# Changing a minibinder against an M15 family peptidase

A helical glutamate, paired with arginines from the binder, sat at the heart of the site on the target, an M15 family peptidase from a Gammaproteobacteria bacterium. Around it lay more glutamates, a glutamine, and aromatic and aliphatic side chains. All structures and binding effects described here were computed, and none was measured.

Target sequence: MRLGEKQELFMRLLPQLINYAHELGYEIRGGDLFRDPRVHGLIGEKKAYGYRNSAHKLKIAIDLNLFENGKWLQETKDHEELGIWWEQQHELCRWGGRFNDGNHYSLEHNGNK

Starting minibinder, 65 residues: MTPSEILREAESLAAQGRDREARIVVLKAYDAGFGWSKEDRKRLLEVARRIVPAAVHMFEELAAQ

The two are predicted to dock like this:
């Protein structure tokens, strides 16, 4: 699957992720979606915060900040239910809790996740 | 853990009001369920209808295989 097709797939799956989080009783505030190479550097570079090989640079990742009853859920374990579910929606789905980035939801492209 | 033990754990957590933990056990059982018998996949579906209704379609597909 080419990167452009993965970008389209991500946009098809993203609403389902958001809807499922709402069905579980979370509220969401968006974090990073796209990490611009002009700020963060190209894949493999690190000009700012975040991982140099980040899927955010490829437009196939989002950070979600989960809230429950007005409380910001800041631990990786707080995302575990949603993360496991996300991983089950497609073989390319990756949840950042597997690499210490619990609010990160993405697709994999050529090892970038 | 056997399928029966996993499903009992999920139901026990739900009975204690630990709903998120129960849902996590059932979601993890979905992944393990690809290796389960058809009978055990059907039992998993019955549990998922109660514990993870928002994701029930995944378990319906699993049980149909």
């Amino acid at each position: 699957m080419r990167l452009g097709e993965k970008q389209e797939l991500f946009m098809r799956l993203l609403p389902q992720l958001i809807n499922y989080a709402h069905e579980l009783g979370y509220e969401i505030r968006g974090g990073d979606l796209f990490r611009d190479p002009r700020v963060h550097g190209l894949i493999g570079e690190k000009k700012a915060y975040g991982y140099r090989n980040s899927a955010h640079k490829l437009k196939i990742a989002i950070d979600l900040n989960l809230f429950e009853n007005g409380k910001w859920l800041q631990e990786t374990k707080d995302h575990e239910e949603l993360g496991i579910w996300w991983e089950q929606q497609h073989e390319l789905c990756r949840w950042g809790g597997r690499f210490n980035d619990g609010n990160h939801y993405s697709l994999e492209h050529n090892g970038n996740k | 853990m056997t399928p029966s033990e996993i499903l009992r754990e999920a139901e026990s957590l739900a009975a204690q009001g630990r709903d998120r933990e129960a849902r996590i056990v059932v979601l993890k059982a979905y992944d393990a369920g690809f290796g389960w018998s058809k009978e055990d996949r059907k039992r998993l579906l019955e549990v998922a209808r109660r514990i993870v209704p928002a994701a029930v379609h995944m378990f319906e597909e699993l049980a149909a295989q």

The binder's second helix ran along target Glu80, Glu81, Ile84 and Gln88, while its fourth helix reached target Tyr20 and Glu23. Each design was made from the running best, initially the starting minibinder, and compared with it.

1. The first design put arginine in place of Ala54, a fourth-helix residue that rested against target Tyr20 and Glu23. This variant was predicted to show stronger binding than the running best, and the change was kept. Arg54 touched only Glu23, while binder Arg23 and Leu27 lost contact with target Leu24 and Trp85, respectively. A positive charge beside an acidic residue may have outweighed the lost packing.

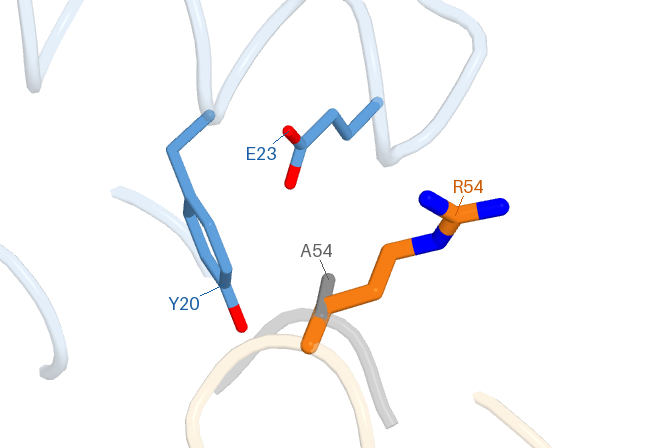
Arginine (orange) in place of Ala54 (gray), with target Tyr20 and Glu23 (blue). The close-ups each come from a single predicted structure, whose polar contacts are dashed; the text follows the consensus of the predictions, so the two can differ.

2. Next came arginine in place of Lys28, which formed a salt bridge from the second helix to target Glu80 and lay against Ile84. The computed verdict was an impaired binder, so lysine stayed. Arg28 made the same contacts, which left the setback unexplained.

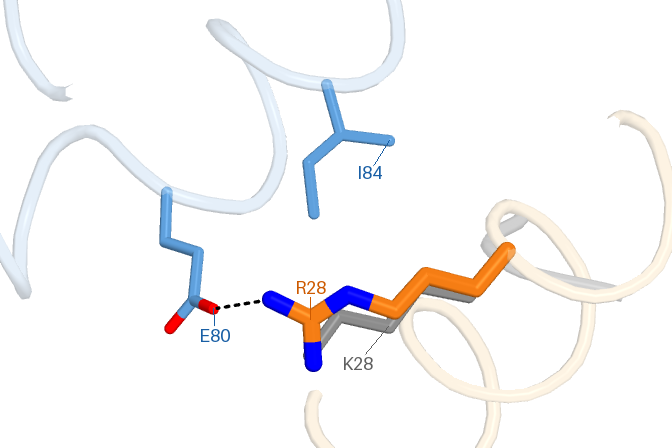
Arginine in place of Lys28, with target Glu80 and Ile84.

3. This design had tyrosine in place of Arg54, which leaned on target Glu23. Put simply, the change was expected to make the binder stick less tightly, and it was dropped. Tyr54 touched both Tyr20 and Glu23, and the contacts with target Leu24 and Trp85 returned. The added packing apparently did not make up for losing arginine's charge.

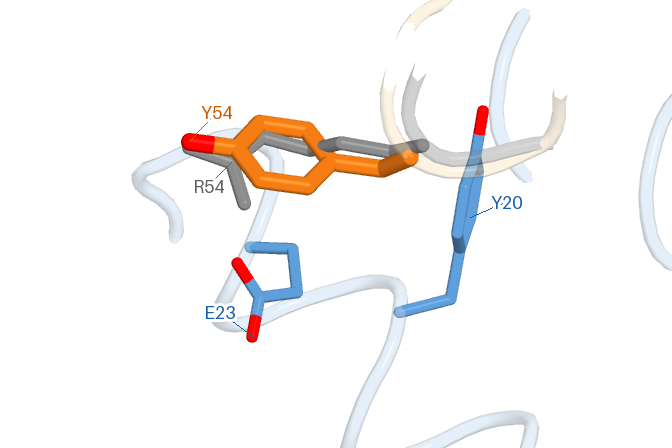
Tyrosine in place of Arg54, beside target Tyr20 and Glu23.

4. Two second-helix changes came together: valine in place of Ile24, which lay against target Glu80 and Glu81, and glutamate in place of Tyr30, which touched target Gln88. The modelled complex was far looser than with the running best, and neither was kept. The binder could not be placed reliably on the target. A smaller hydrophobic side chain or a new negative charge near an acidic surface could have been responsible.

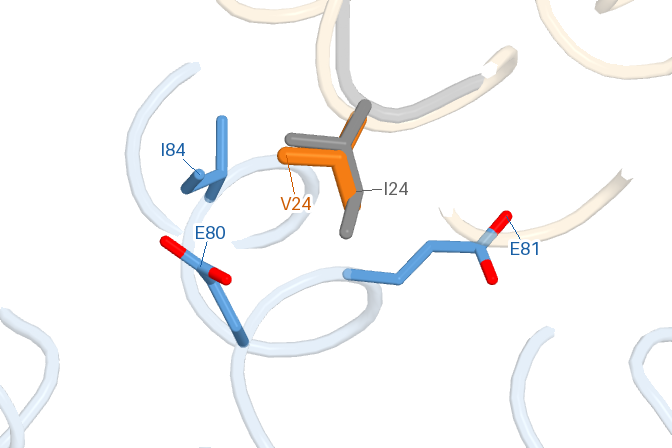
Valine in place of Ile24, with target Glu80, Glu81 and Ile84.

5. In a binder loop, asparagine went in place of Val52, which only grazed target Tyr20. The variant was predicted to bind more strongly and became the running best. Asn52 had no lasting contact with the target, but binder Leu27 now settled against target Glu81 and Ile84. The benefit may have been indirect, with a polar loop residue letting the helices sit differently.

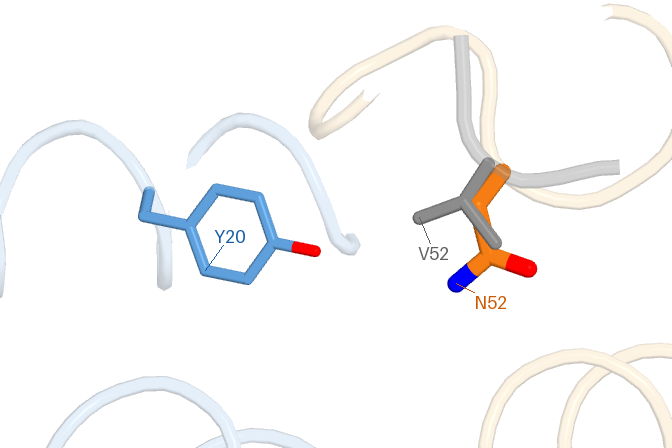
Asparagine in place of Val52, near target Tyr20.

6. This design combined serine in place of Leu27 with tyrosine in place of Met58. Leu27 touched target Glu81 and Ile84 and shared a backbone hydrogen bond with Gln88, which Met58 also contacted from the fourth helix. The predicted verdict was a greatly impaired binder, and the pair was discarded. No dependable arrangement of the complex emerged. Serine may have removed useful hydrophobic bulk, or the rigid tyrosine may have fitted poorly where flexible methionine had been.

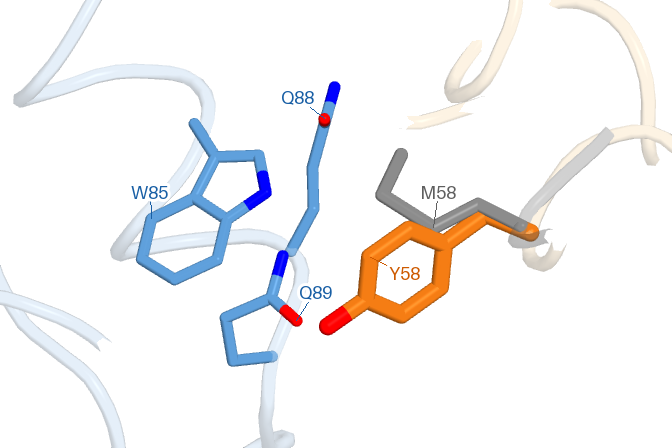
Tyrosine in place of Met58, overlaid on the earlier pose, with target Trp85, Gln88 and Gln89.

7. Valine in place of Ile24 was now paired with arginine in place of Leu27. Between them, the old residues covered target Glu80, Glu81 and Ile84, with Leu27 also hydrogen-bonded to Gln88. In short, the binder was expected to stick far less tightly, and the running best stood. The binder took a different position, with Val24 against target Glu23, and Arg27 touching target His22 and forming a salt bridge with target Glu27. The move suggested that the original site accommodated this pair poorly, and a new salt bridge elsewhere did not compensate.

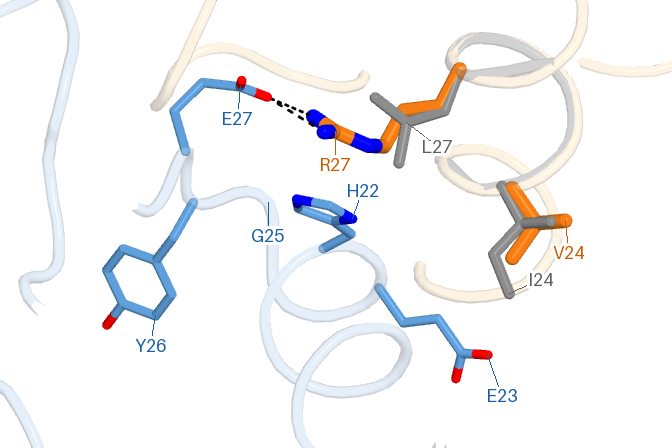
Arginine in place of Leu27 and valine in place of Ile24, with the old binder overlaid on the new pose beside target His22, Glu23, Gly25, Tyr26 and Glu27.

8. Alanine went in place of Asp31, a second-helix residue that lay against target Gln88 and hydrogen-bonded to it. The computed complex was much looser than with the running best, so aspartate stayed. Ala31 scarcely reached Gln88, and binder Leu27 lost contact with target Ile84. A methyl group cannot hydrogen-bond, which may have been part of the cost, along with the loss of aspartate's charge.

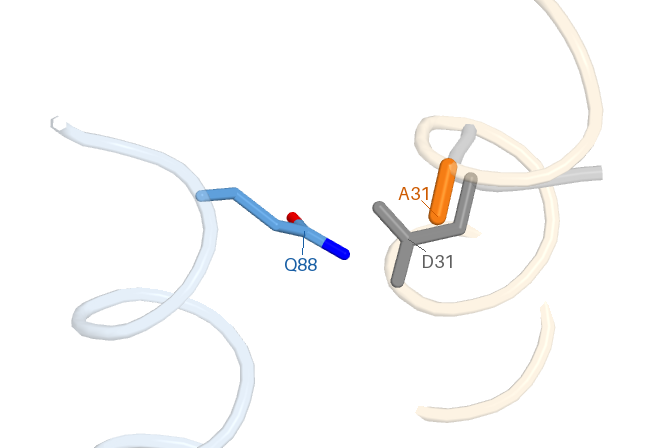
Alanine in place of Asp31, with target Gln88.

9. The next design put asparagine in place of Lys28, the partner of target Glu80 and Ile84. It was predicted to show far weaker binding than the running best and was set aside. Asn28 merely brushed Ile84 and Gln88, the salt bridge was gone, and binder Leu27 came away from target Glu81. A short, neutral side chain probably lacked both the reach and the charge to engage Glu80.

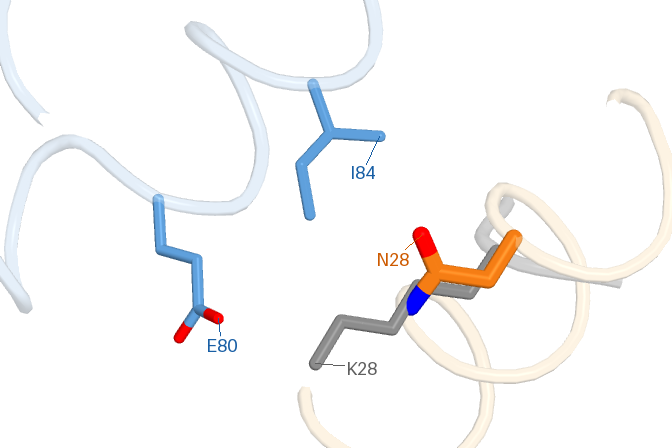
Asparagine in place of Lys28, with target Glu80 and Ile84.

10. Glutamine in place of Arg23 came with tyrosine in place of Ile24. Arg23 lay against target Glu81 in a salt bridge, and Ile24 touched Glu80 and Glu81. The modelled verdict was a severely impaired binder, and neither change was carried forward. The binder's position was too uncertain for contacts to be read. Lost charge pairing and crowding by the ring were both plausible, and this design alone could not separate them.

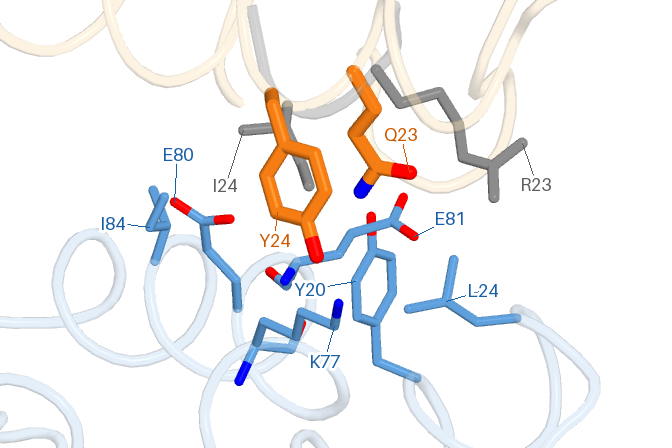
Glutamine in place of Arg23 and tyrosine in place of Ile24, overlaid on the earlier pose, with target Tyr20, Leu24, Lys77, Glu80, Glu81 and Ile84.

11. Glutamine in place of Arg23 was then tried alone, at the same salt bridge to target Glu81. Put simply, it was predicted to make the binder stick far less tightly, and arginine stayed. Again no reliable placement was found. Glutamine is polar but uncharged, so the result suggested that pairing with Glu81 helped anchor the second helix.

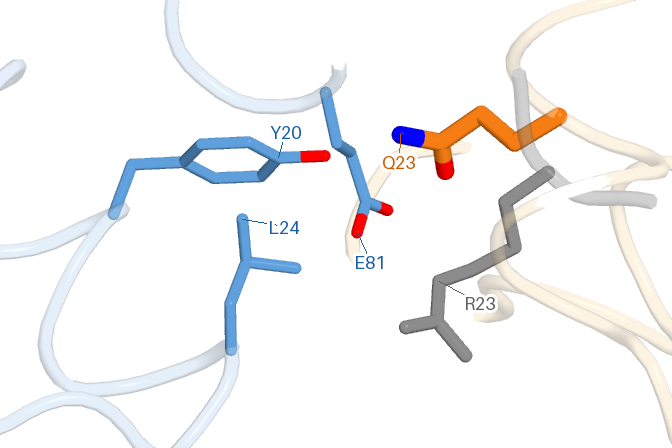
Glutamine in place of Arg23, overlaid on the earlier pose, with target Tyr20, Leu24 and Glu81.

12. Glutamate went in place of Arg54, which in the running best touched target Glu23 and hydrogen-bonded to its backbone. The predicted complex was far looser, and the change was dropped. The binder had no well-defined position. Repulsion between the new carboxylate and Glu23 was a likely cause.

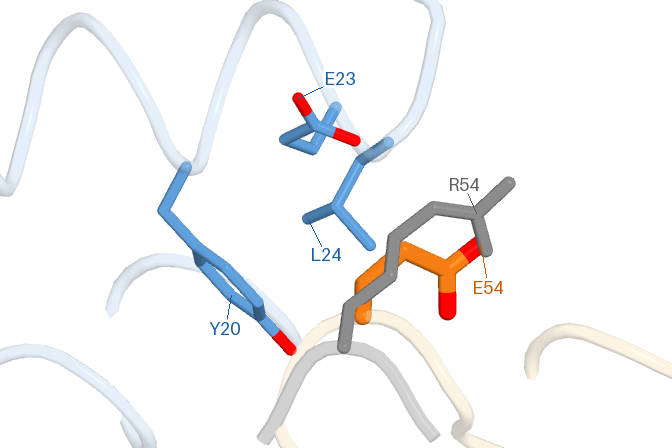
Glutamate in place of Arg54, with target Tyr20, Glu23 and Leu24.

13. The fourth helix received glutamate in place of Ala55, which sat against target Tyr20, and glutamine in place of Met58, which touched target Gln88. The computed verdict was a greatly impaired binder, leaving the running best unchanged. No trustworthy model of the interface resulted. Both changes put polar groups where nonpolar ones had met the target, which may have been costly, though their shares were unknown.

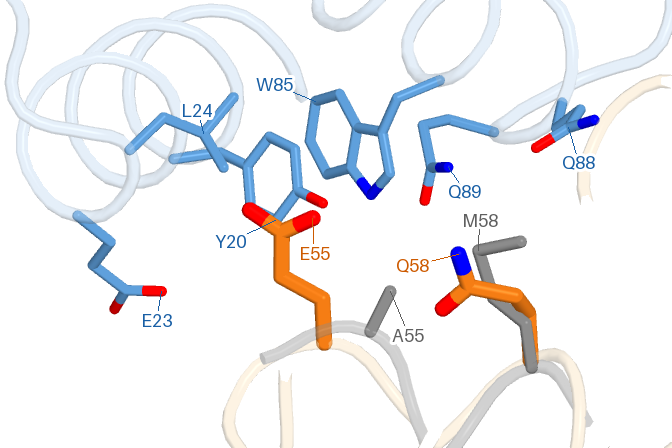
Glutamate in place of Ala55 and glutamine in place of Met58, overlaid on the earlier pose, with target Tyr20, Glu23, Leu24, Trp85, Gln88 and Gln89.

14. This design had asparagine in place of Asp31, the hydrogen-bonding partner of target Gln88. It was expected to show much weaker binding than the running best and was not kept. Asn31 still touched Gln88 and hydrogen-bonded to it, and the only loss was the packing of binder Arg20 against target Glu81. The contacts hardly explained so large an effect. Since alanine and asparagine both removed a negative charge, the charge itself may have mattered.

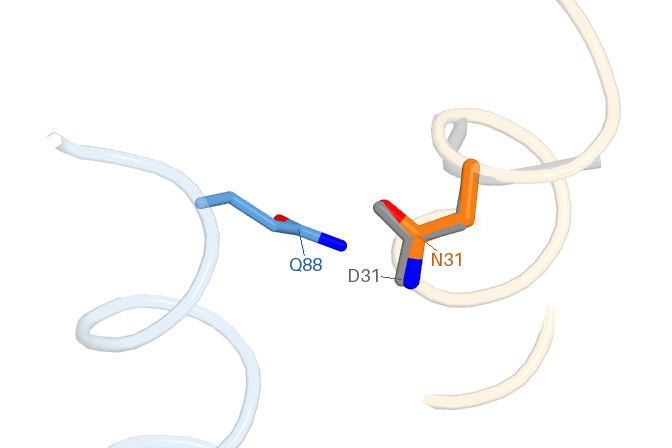
Asparagine in place of Asp31, with target Gln88.

15. Tyrosine in place of Ile24 was tried by itself, where isoleucine rested on target Glu80 and Glu81. In plain terms, the binder was predicted to stick far less tightly, so isoleucine remained. Where this variant sat could not be established. The long aromatic side chain may have been too bulky for the space between the binder and target helices.

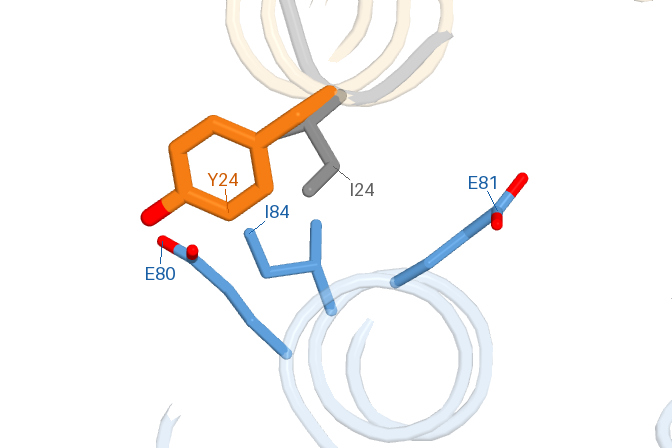
Tyrosine in place of Ile24, overlaid on the earlier pose, with target Glu80, Glu81 and Ile84.

16. Arginine in place of Lys28 was combined with proline in place of Arg54. Lys28 paired with target Glu80 and touched Ile84, while Arg54 lay against target Glu23 and hydrogen-bonded to its backbone. The modelled complex was tighter than with the running best, and both changes were carried forward. Arg28 kept the salt bridge but left Ile84, and Pro54 nestled against target Tyr20, Glu23 and Leu24. Elsewhere in the binder, Asn52 gained a hydrogen bond to target Tyr20, Met58 reached target Trp85, and Arg23 shifted its packing from target Glu81 to Leu24 while keeping its salt bridge. Proline's compact ring plausibly suited this hydrophobic patch. Arginine at position 28 had fared worse in design 2, making proline the likelier contributor, but the background had since changed and proline was never tried alone.

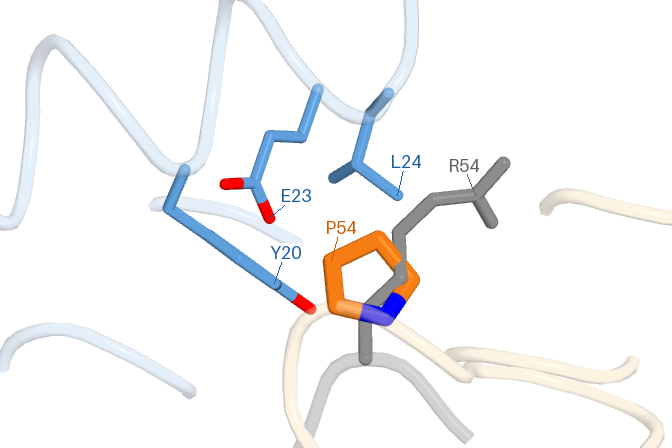
Proline in place of Arg54, with target Tyr20, Glu23 and Leu24.

17. Valine in place of Leu27 came with isoleucine in place of Ala55. Leu27 now touched target Glu81, Ile84 and Trp85 and retained its backbone hydrogen bond with Gln88, while Ala55 met target Tyr20. The variant was predicted to show far weaker binding than the running best and was discarded. It found no convincing position on the target. Both changes preserved hydrophobic character, so shape was the likelier problem: valine reaches less far than leucine, isoleucine needs more room than alanine, and both branch near the backbone, which helices tend to disfavor.

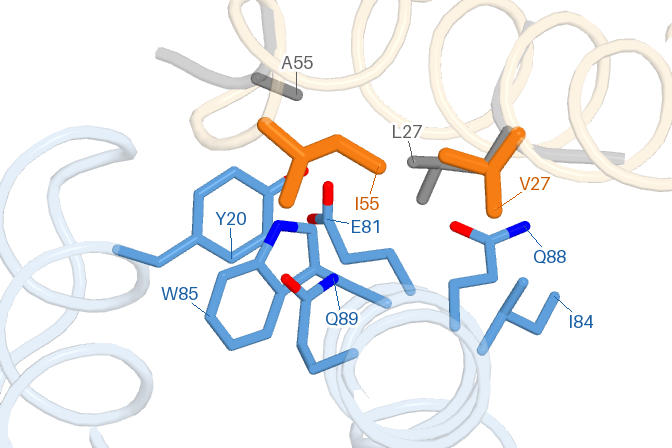
Valine in place of Leu27 and isoleucine in place of Ala55, overlaid on the earlier pose, with target Tyr20, Glu81, Ile84, Trp85, Gln88 and Gln89.

Design 16 was the best overall, with a confidently modelled interface and far better predicted binding than the start. It carried arginine in place of Lys28, asparagine in place of Val52 and proline in place of Ala54.

Final sequence: MTPSEILREAESLAAQGRDREARIVVLRAYDAGFGWSKEDRKRLLEVARRINPPAVHMFEELAAQ

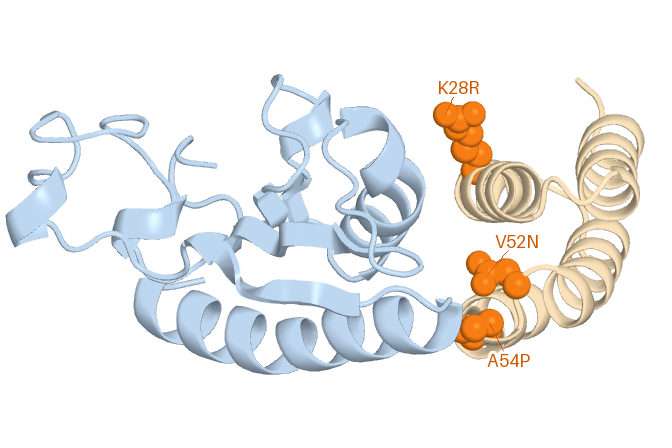
The whole final complex, with the target pale blue, the binder pale orange and the side chains that differ from the start as orange spheres.

The predictions favored a second helix that met the target's glutamates with long, positive side chains: Arg20 for Glu68 and Glu81, Arg23 for Glu81, and lysine or arginine at position 28 for Glu80. Arg20, which also hydrogen-bonded to target Tyr26, was never varied. Along the same helix, they favored aliphatic Ile24 and Leu27 against the target stretch from Glu80 to Trp85, and Asp31 beside Tyr30 at target Gln88. On the fourth helix, compact Pro54 and Ala55 covered target Tyr20, supported by polar Asn52 in the loop, while flexible Met58 met target Trp85.

The predictions argued against neutral replacements at binder positions 23, 28 and 31, a bulky ring at 24, and a negative charge at 54. They also favored leaving Leu27, Tyr30, Ala55 and Met58 alone, though less certainly, because those residues were changed only in pairs.